# Shaping an antibody interface against a DUF4248 protein

The target is a small DUF4248 domain-containing protein from Bacteroidaceae. The binding site joins helical surfaces with neighboring loops and the end of the target chain, mixing hydrophobic side chains with several acidic ones.

Target sequence: MIVDEEKFVIKAYLKADLARLYSPNLPAGYAMCKLRSWIRRNKELHAHMYEGGEGKGDHSYTRRQVRLIFEYLGEP

Starting antibody Fv: VH: QVQLQQPGAELVKPGASVKLSCKASGYTFTYYFINWVKQRPGQGLEWIGNIKPIPLYTNYNEKFKRKATLTVDTSSSTAYMQLSSLTSDDSAVYYCVRLSLSKPGSIYWGQGTLVTVSA VL: DIVMTQAAPSVSVTPGESVSISCRSSKSVLSESLGNSLYWFLQRPGQSPQLLIYRISNRFSGVPDRFSGSGSGTAFTLRISRVEAEDVGVYYCLQNYFQRFTFGAGTKLELK

Modelled complex:
């Protein structure tokens, strides 16, 4: 059953960890910069990223933010 | 239904290049990485690298970094792998493979393209 | 990179009996972020690899229950009970930790 697997991957992540999933060959700092750039270039995604009251300086993306990232950028 | 369509065979000469195609259907092409895998006759499987169409990003196995170049054409939902400076060691079946992180049983292999490097 | 080792290049089994195929990884394939990324495939002669087991122990749809996977950490086993002629082929373990596929060298199943 594949449907329930979403709960295990759509969750909060440290920003560095999620970034390294998308860019596994880059150091965490470069990977985070690249993911942040991809988010900013997608205007619709960027517009929704902080609607839940999340801080731009937070170390983690919330589950809500991660769902948006996967929806707009596809899976890592 | 997810499908990855590959041509069956390519016959090429040493020193030349070949561009292998993998046409995807049955899913949102831009959502997933496409992986490429090499298998020489009677031998095991080697990962070459992968490519995500959007955002465009590639990861390579260091062994293949100077041999393979991965590209995509999003308008035709097709992934490509170019192999350069072909030698007999490049004679192999090459597969494209799509895997889903959120649906781990959702892994699909193309039929493979047999590349034969022969003078 | 994580090295996947299948120590046995081949196994022979009498039809109707059981066999186990082992795979070891050089590092744990359990990710707190990604979960388990250990797969088993069968490649029959002349065919693409086909999925048998995902996430260590989950049978893919349509795979008979005589196939089972187990293991944890760095040691994994595929068990095939009541082996049939159509089970002949090469069995590979695969891990996909951080989007980098690493395969075992394969274990060929032969009938006695």
């Amino acid at each position: 059953m594949i449907v329930d697997e979403e709960k295990f991957v759509i969750k909060a992540y440290l920003k560095a960890d999620l970034a390294r999933l998308y860019s596994p060959n880059l150091p965490a700092g470069y990977a985070m910069c690249k993911l942040r750039s991809w988010i900013r270039r997608n205007k619709e995604l960027h517009a929704h990223m902080y609607e839940g009251g999340e801080g731009k300086g937070d170390h983690s993306y919330t589950r809500r933010q991660v769902r948006l990232i996967f929806e707009y950028l596809g899976e890592p | 239904q997810v499908q990855l369509q590959q041509p069956g065979a390519e016959l090429v000469k040493p020193g030349a290049s070949v561009k292998l195609s993998c046409k995807a259907s049955g899913y949102t092409f831009t959502y997933y990485f496409i992986n490429w895998v090499k298998q020489r006759p009677g031998q095991g499987l080697e990962w070459i690298g992968n490519i995500k169409p959007i955002p465009l990003y590639t990861n390579y196995n260091e062994k293949f970094k100077r041999k393979a170049t991965l590209t995509v054409d999003t308008s035709s939902s097709t992934a490509y792998m170019q192999l350069s400076s072909l030698t007999s060691d490049d004679s192999a079946v090459y597969y494209c493979v799509r895997l889903s992180l959120s649906k781990p049983g959702s892994i699909y292999w193309g039929q493979g393209t047999l590349v034969t490097v022969s003078a | 990179d994580i090295v996947m080792t299948q120590a046995a290049p081949s196994v022979s089994v009498t039809p109707g009996e059981s066999v186990s195929i082992s795979c070891r990884s050089s590092k744990s394939v359990l990710s707190e972020s990604l979960g388990n990324s250990l797969y088993w495939f069968l490649q029959r002669p002349g065919q693409s690899p086909q999925l048998l087991i995902y996430r260590i122990s989950n049978r893919f749809s349509g795979v008979p229950d005589r196939f089972s996977g187990s293991g944890s950490g760095t040691a994994f086993t595929l068990r095939i009970s009541r082996v049939e002629a159509e089970d002949v082929g090469v069995y590979y373990c695969l891990q996909n930790y951080f989007q980098r596929f690493t395969f075992g060298a394969g274990t060929k199943l032969e009938l006695k």

All structures and binding changes here come from computer prediction, with none measured in the lab. Residues are numbered sequentially along each chain, without an antibody numbering scheme. Each variant is made from the baseline, the leading design at that point, and compared with it.

## The heavy-chain CDR3 and its surroundings

Heavy-chain Leu101 rests against the target's Pro76 and hydrogen-bonds through its backbone to Glu75. What does L101F do? Predicted binding is greatly improved, and this variant becomes the baseline. Phe101 keeps both contacts and reaches the target's Val9, Tyr13, Leu21 and Phe70. The ring probably fills a hydrophobic pocket that leucine leaves largely empty.

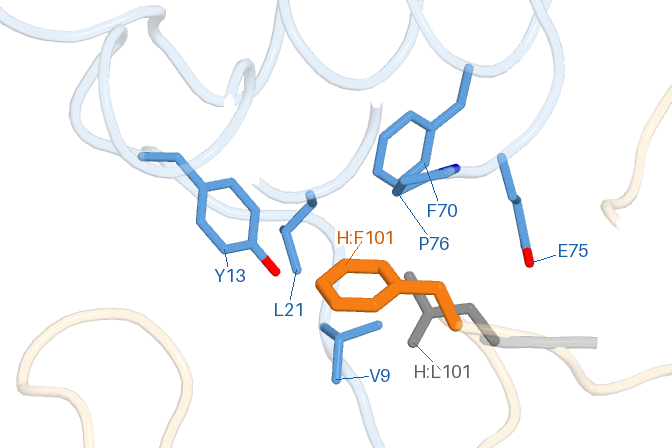
Heavy-chain L101F with target Val9, Tyr13, Leu21, Phe70, Glu75 and Pro76, showing the old side chain in gray, the new one in orange and target residues in blue. Each close-up shows one of several predicted models, with close polar atoms joined by dashes; the text counts only contacts that most of the models share.

What happens with heavy-chain Y31T/Y32E/F101M? Tyr31 touches the target's Phe70, Gly74 and Glu75, Tyr32 also lies against Glu75, and Phe101 occupies the pocket. The variant is expected to be a much weaker binder, and no reliable binding arrangement emerges. Methionine may fill the pocket poorly, or Glu32 may repel the target's Glu75.

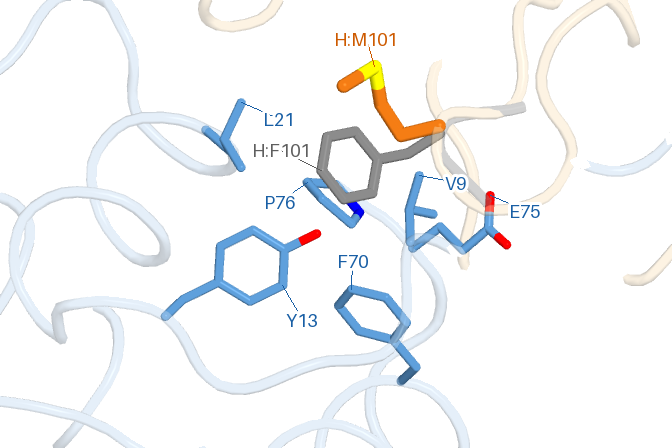
Heavy-chain F101M overlaid on the baseline pose, with target Val9, Tyr13, Leu21 and Phe70.

How about heavy-chain F101Y with light-chain S33D? The first alters the pocket ring, and the second replaces a serine whose backbone bonds to the target's Lys11. Predicted binding is sharply reduced, leaving the antibody's placement uncertain. Burying a hydroxyl among hydrophobic side chains could be costly, though the aspartate may also contribute.

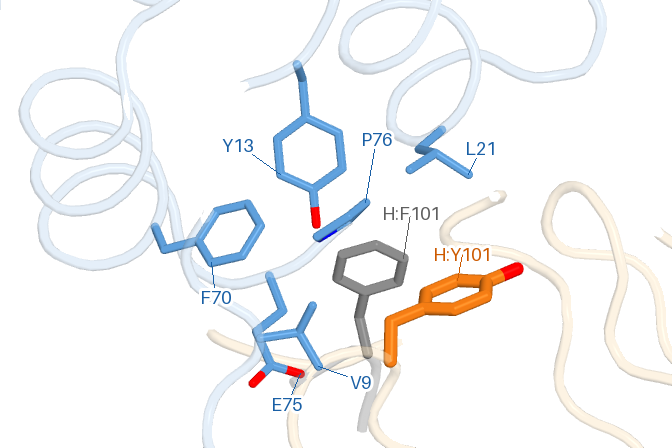
Heavy-chain F101Y beside target Val9, Tyr13, Leu21 and Phe70.

Next, what follows from heavy-chain S102G/G105M with light-chain F98V? Ser102 touches the target's Val9 and bonds to Glu75 through both backbone and side chain. Gly105 has no steady contact, while Phe98 covers the target's Asp17, Arg20 and Leu21. The modelled interface deteriorates badly, with no dependable pose. Losing the serine hydroxyl and shrinking the aromatic contact are both plausible causes.

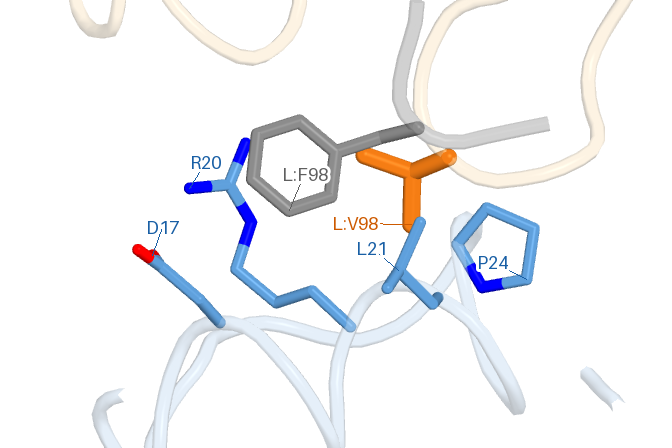
Light-chain F98V superimposed on the baseline pose, near target Asp17, Arg20, Leu21 and Pro24.

Heavy-chain Tyr31 lies along the target's Gly74 and Glu75, and heavy-chain Ser100 hydrogen-bonds to that same glutamate. How does Y31S/S100Y fare? Predicted binding is greatly reduced, and the complex cannot be placed with confidence. A tyrosine at 100 might crowd the loop near Glu75, but its effect cannot be separated from that of the serine at 31.

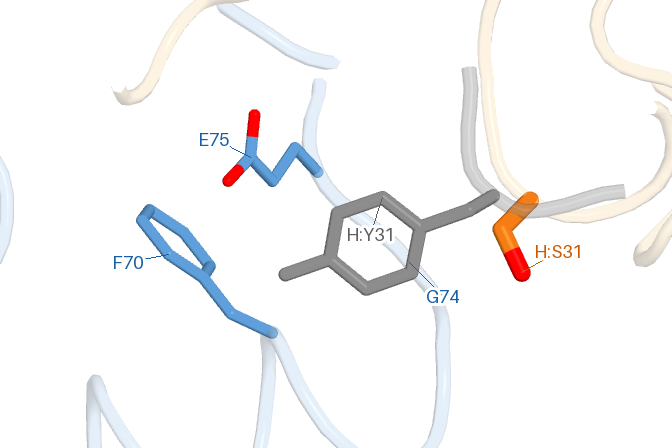
Heavy-chain Y31S alongside target Phe70, Gly74 and Glu75.

## The outer loops and the central pocket

Heavy-chain Asn59 touches the target's Pro24, and light-chain Ser33 makes its backbone bond to Lys11. What comes of heavy-chain N59L with light-chain S33A? A much weaker binder is expected. Yet Leu59 touches both Pro24 and Asn25, and Ala33 keeps the bond. Some heavy-chain packing on the target's Leu73, Gly74 and Glu75 disappears while other contacts form, so the contacts do not clearly explain so large a loss.

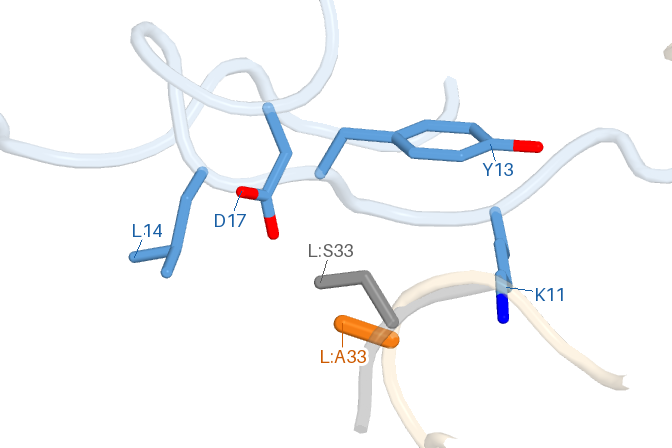
Light-chain S33A with target Lys11, Tyr13, Leu14 and Asp17.

What if heavy-chain F101M/P104G changes the pocket residue along with a proline that has no steady contact in this baseline? The modelled interface deteriorates severely and has no trustworthy pose. Methionine again replaces the ring, and glycine may loosen a loop that proline holds in shape.

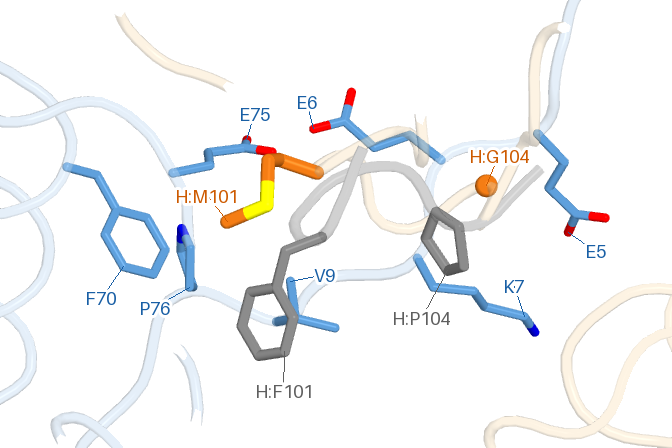
Heavy-chain F101M/P104G laid over the baseline pose, with target Glu5, Glu6, Val9, Phe70, Glu75 and Pro76.

And heavy-chain Y32H/F101I with light-chain R100V? Tyr32 contacts the target's Glu75, Phe101 sits in the pocket, and Arg100 touches the target's Pro24 and bonds to Asn25. Predicted binding is far weaker, with no convincing placement. Isoleucine probably lacks the ring's reach, and valine cannot make a side-chain hydrogen bond, so either could matter.

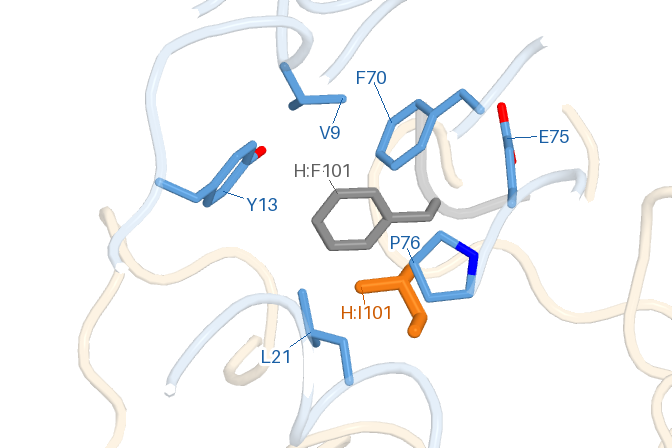
Heavy-chain F101I overlaid on the baseline pose, among target Val9, Tyr13, Leu21 and Phe70.

## The heavy-chain contacts around Glu75

Consider heavy-chain Y31M/S102T/K103R. Tyr31 and Ser102 both bond to the target's Glu75, whereas Lys103 has no steady partner. Which way does this go? Predicted binding is improved, and all three mutations enter the baseline. Met31 keeps the backbone bond and the contact with the target's Gly74. Thr102 keeps serine's hydrogen bonds and packs against the target's Ile10 and Phe70, while Arg103 touches Ile2 and forms a salt bridge with Glu6. The added methyl group and the charge pairing may both help, although neither is tested alone.

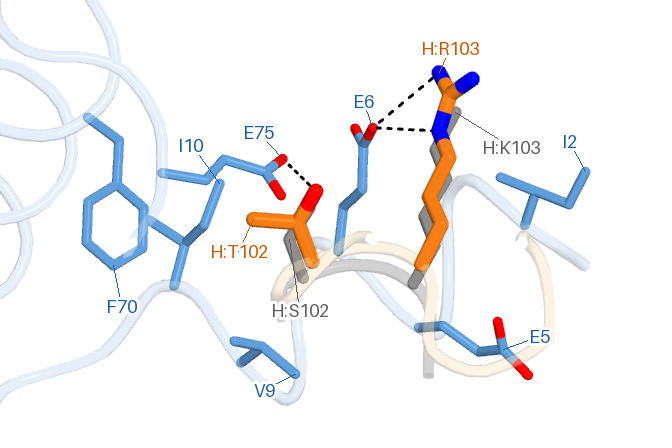
Heavy-chain S102T/K103R with target Ile2, Glu6, Ile10, Phe70 and Glu75.

Heavy-chain Tyr57 lies against the target's Ser23, Lys34 and Trp38, and heavy-chain Ser100 still bonds to Glu75. What is the effect of Y57I/S100K? The variant is expected to be a stronger binder and becomes the baseline. Ile57 packs against the target's Tyr22 and Trp38, and heavy-chain Pro55 regains a contact with Leu73. Lys100 only grazes Glu75, so the serine's bond is evidently dispensable here. Snugger hydrophobic packing or extra positive charge near an acidic surface could account for the gain.

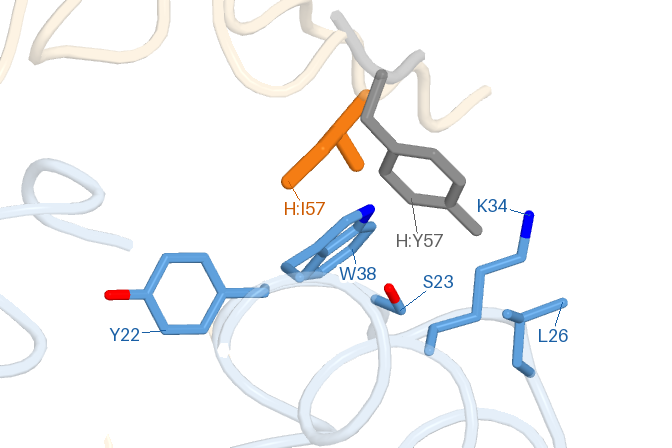
Heavy-chain Y57I beside target Tyr22, Ser23, Lys34 and Trp38.

Where does heavy-chain T30D/M31F/F101L lead? Thr30 has no steady contact, Met31 lies along the target's Gly74 and Glu75, and Phe101 fills the pocket. Predicted binding is greatly reduced, and the pose becomes uncertain. Restoring leucine reverses the earlier isolated gain, making it a likely contributor, though the other mutations may add to the loss.

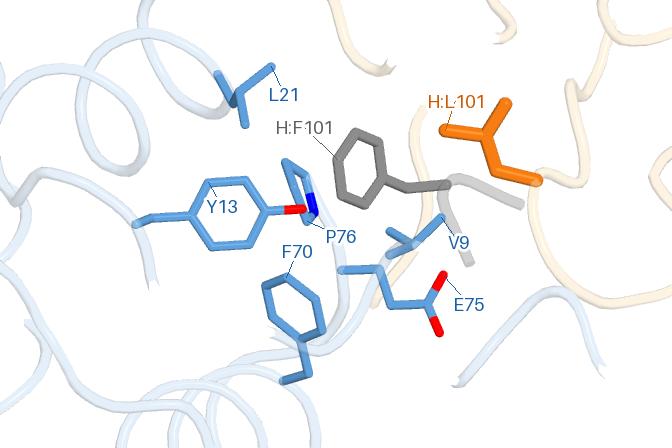
Heavy-chain F101L set onto the baseline pose, with target Val9, Tyr13, Leu21 and Phe70.

## The light-chain contacts and the rim

What about heavy-chain K100Y/R103N with light-chain F98R? Lys100 skims the target's Glu75, Arg103 touches Glu6, and Phe98 covers Asp17, Arg20 and Leu21. The modelled interface deteriorates markedly, and the antibody adopts a different pose. Arg98 now forms salt bridges with the target's Glu6 and Glu75, Tyr100 meets Glu71 and Tyr72, and Asn103 meets His48. These contacts apparently cannot compensate for the original fit.

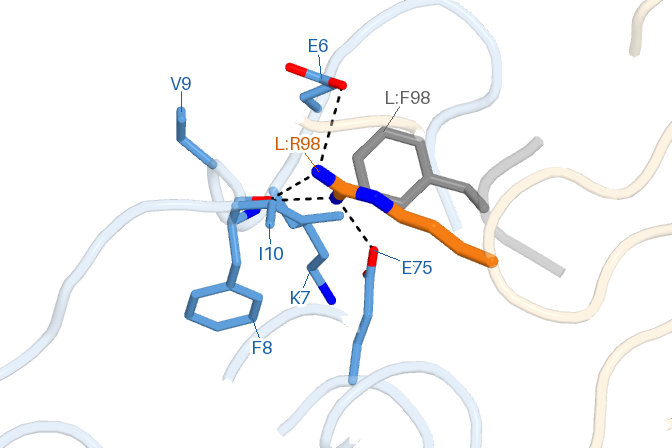
Light-chain F98R with the baseline binder laid onto the variant's pose, near target Glu6, Phe8 and Glu75.

Light-chain Leu34 touches the target's Asp17. What does L34I alone do? Predicted binding is essentially unchanged, so the baseline keeps leucine. Ile34 also reaches the target's Tyr13 and Leu21, but a side chain of the same size probably buries little additional surface.

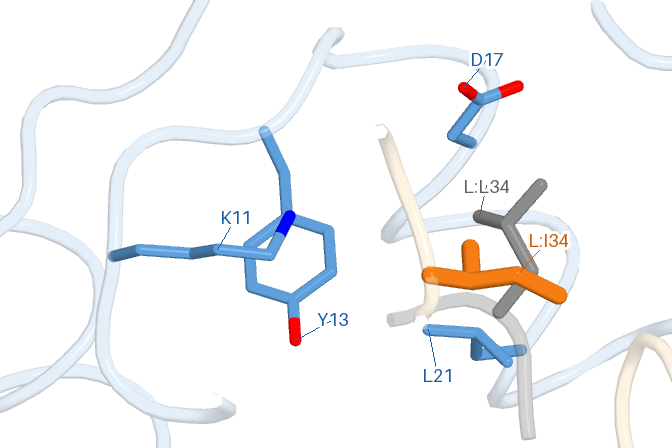
Light-chain L34I with target Lys11, Tyr13, Asp17 and Leu21.

How does heavy-chain P55L/P104R with light-chain Q99V compare? Pro55 packs against the target's Trp38 and Leu73, Pro104 now touches Glu5, and Gln99 bonds to the backbone of the target's Pro76. The variant is expected to bind much more weakly. Leu55 keeps its partners and Arg104 gains a salt bridge with Glu5, but Val99 loses the bond and heavy-chain Phe101 loses contact with the target's Tyr13. Those losses, or the removal of loop-stiffening prolines, may outweigh the new charge pair.

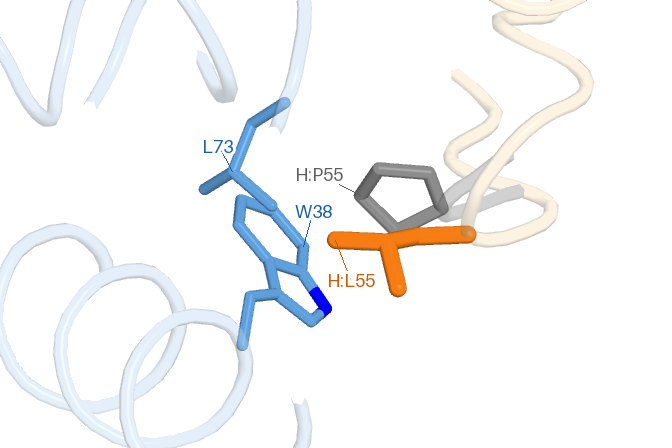
Heavy-chain P55L against target Trp38 and Leu73.

What results from heavy-chain P55E/R103N with light-chain R55T? Pro55 sits against the target's Trp38 and Leu73, Arg103 touches Glu6, and Arg55 forms a salt bridge with Glu5. Predicted binding is steeply reduced, with no reliable pose. Removing positive charges near the target's glutamates and placing a negative one against a hydrophobic patch could each be responsible.

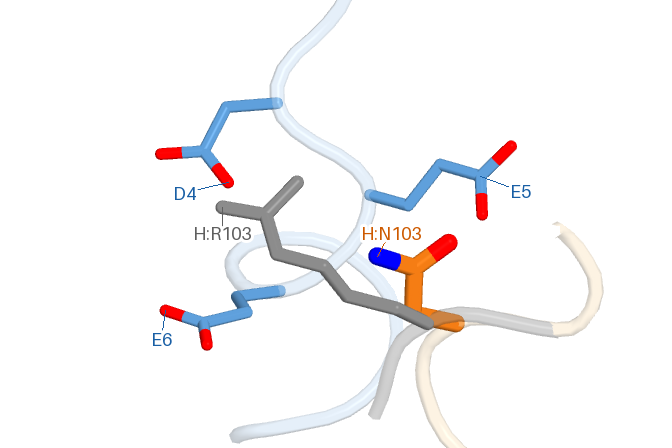
Heavy-chain R103N superimposed on the baseline pose, near target Asp4, Glu5 and Glu6.

## What this target wants from a binder

The best design carries heavy-chain Y31M/Y57I/S100K/L101F/S102T/K103R with the original light chain. Its predicted binding is greatly improved over the start, and its interface is modelled with confidence.

Final design: VH: QVQLQQPGAELVKPGASVKLSCKASGYTFTMYFINWVKQRPGQGLEWIGNIKPIPLITNYNEKFKRKATLTVDTSSSTAYMQLSSLTSDDSAVYYCVRLKFTRPGSIYWGQGTLVTVSA VL: DIVMTQAAPSVSVTPGESVSISCRSSKSVLSESLGNSLYWFLQRPGQSPQLLIYRISNRFSGVPDRFSGSGSGTAFTLRISRVEAEDVGVYYCLQNYFQRFTFGAGTKLELK

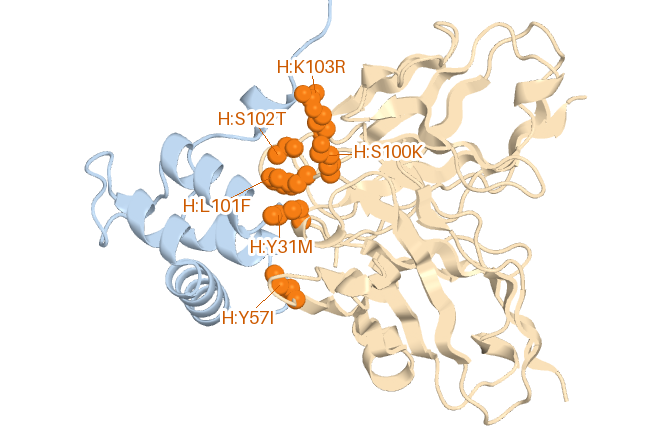
The final complex, with the target in pale blue, the binder in pale orange and side chains that differ from the start as orange spheres.

Above all, the predictions favor phenylalanine at heavy-chain 101, in the pocket formed by the target's Val9, Tyr13, Leu21, Phe70 and Pro76. This is the only gain traced to a single mutation. Beside it, the target's Glu75 is held by the backbones of heavy-chain 31, 101 and 102, with a small hydroxyl-bearing side chain at 102.

Around this core, the favored design presents compact hydrophobic residues at heavy-chain 55 and 57 to the target's Trp38, and arginines at heavy-chain 103 and light-chain 55 to Glu6 and Glu5. The light chain also supplies an aromatic ring at 98 over the target's Arg20 and Leu21, and hydrogen-bond donors at 99 and 100 for Pro76 and Asn25.

The predictions argue against replacing heavy-chain Phe101 or light-chain Phe98, putting tyrosine at heavy-chain 100, or removing the positive charges facing the target's glutamates, although these warnings rest mostly on combined mutations. They also caution against trading an established contact for a new salt bridge, since added contacts alone do not ensure stronger predicted binding.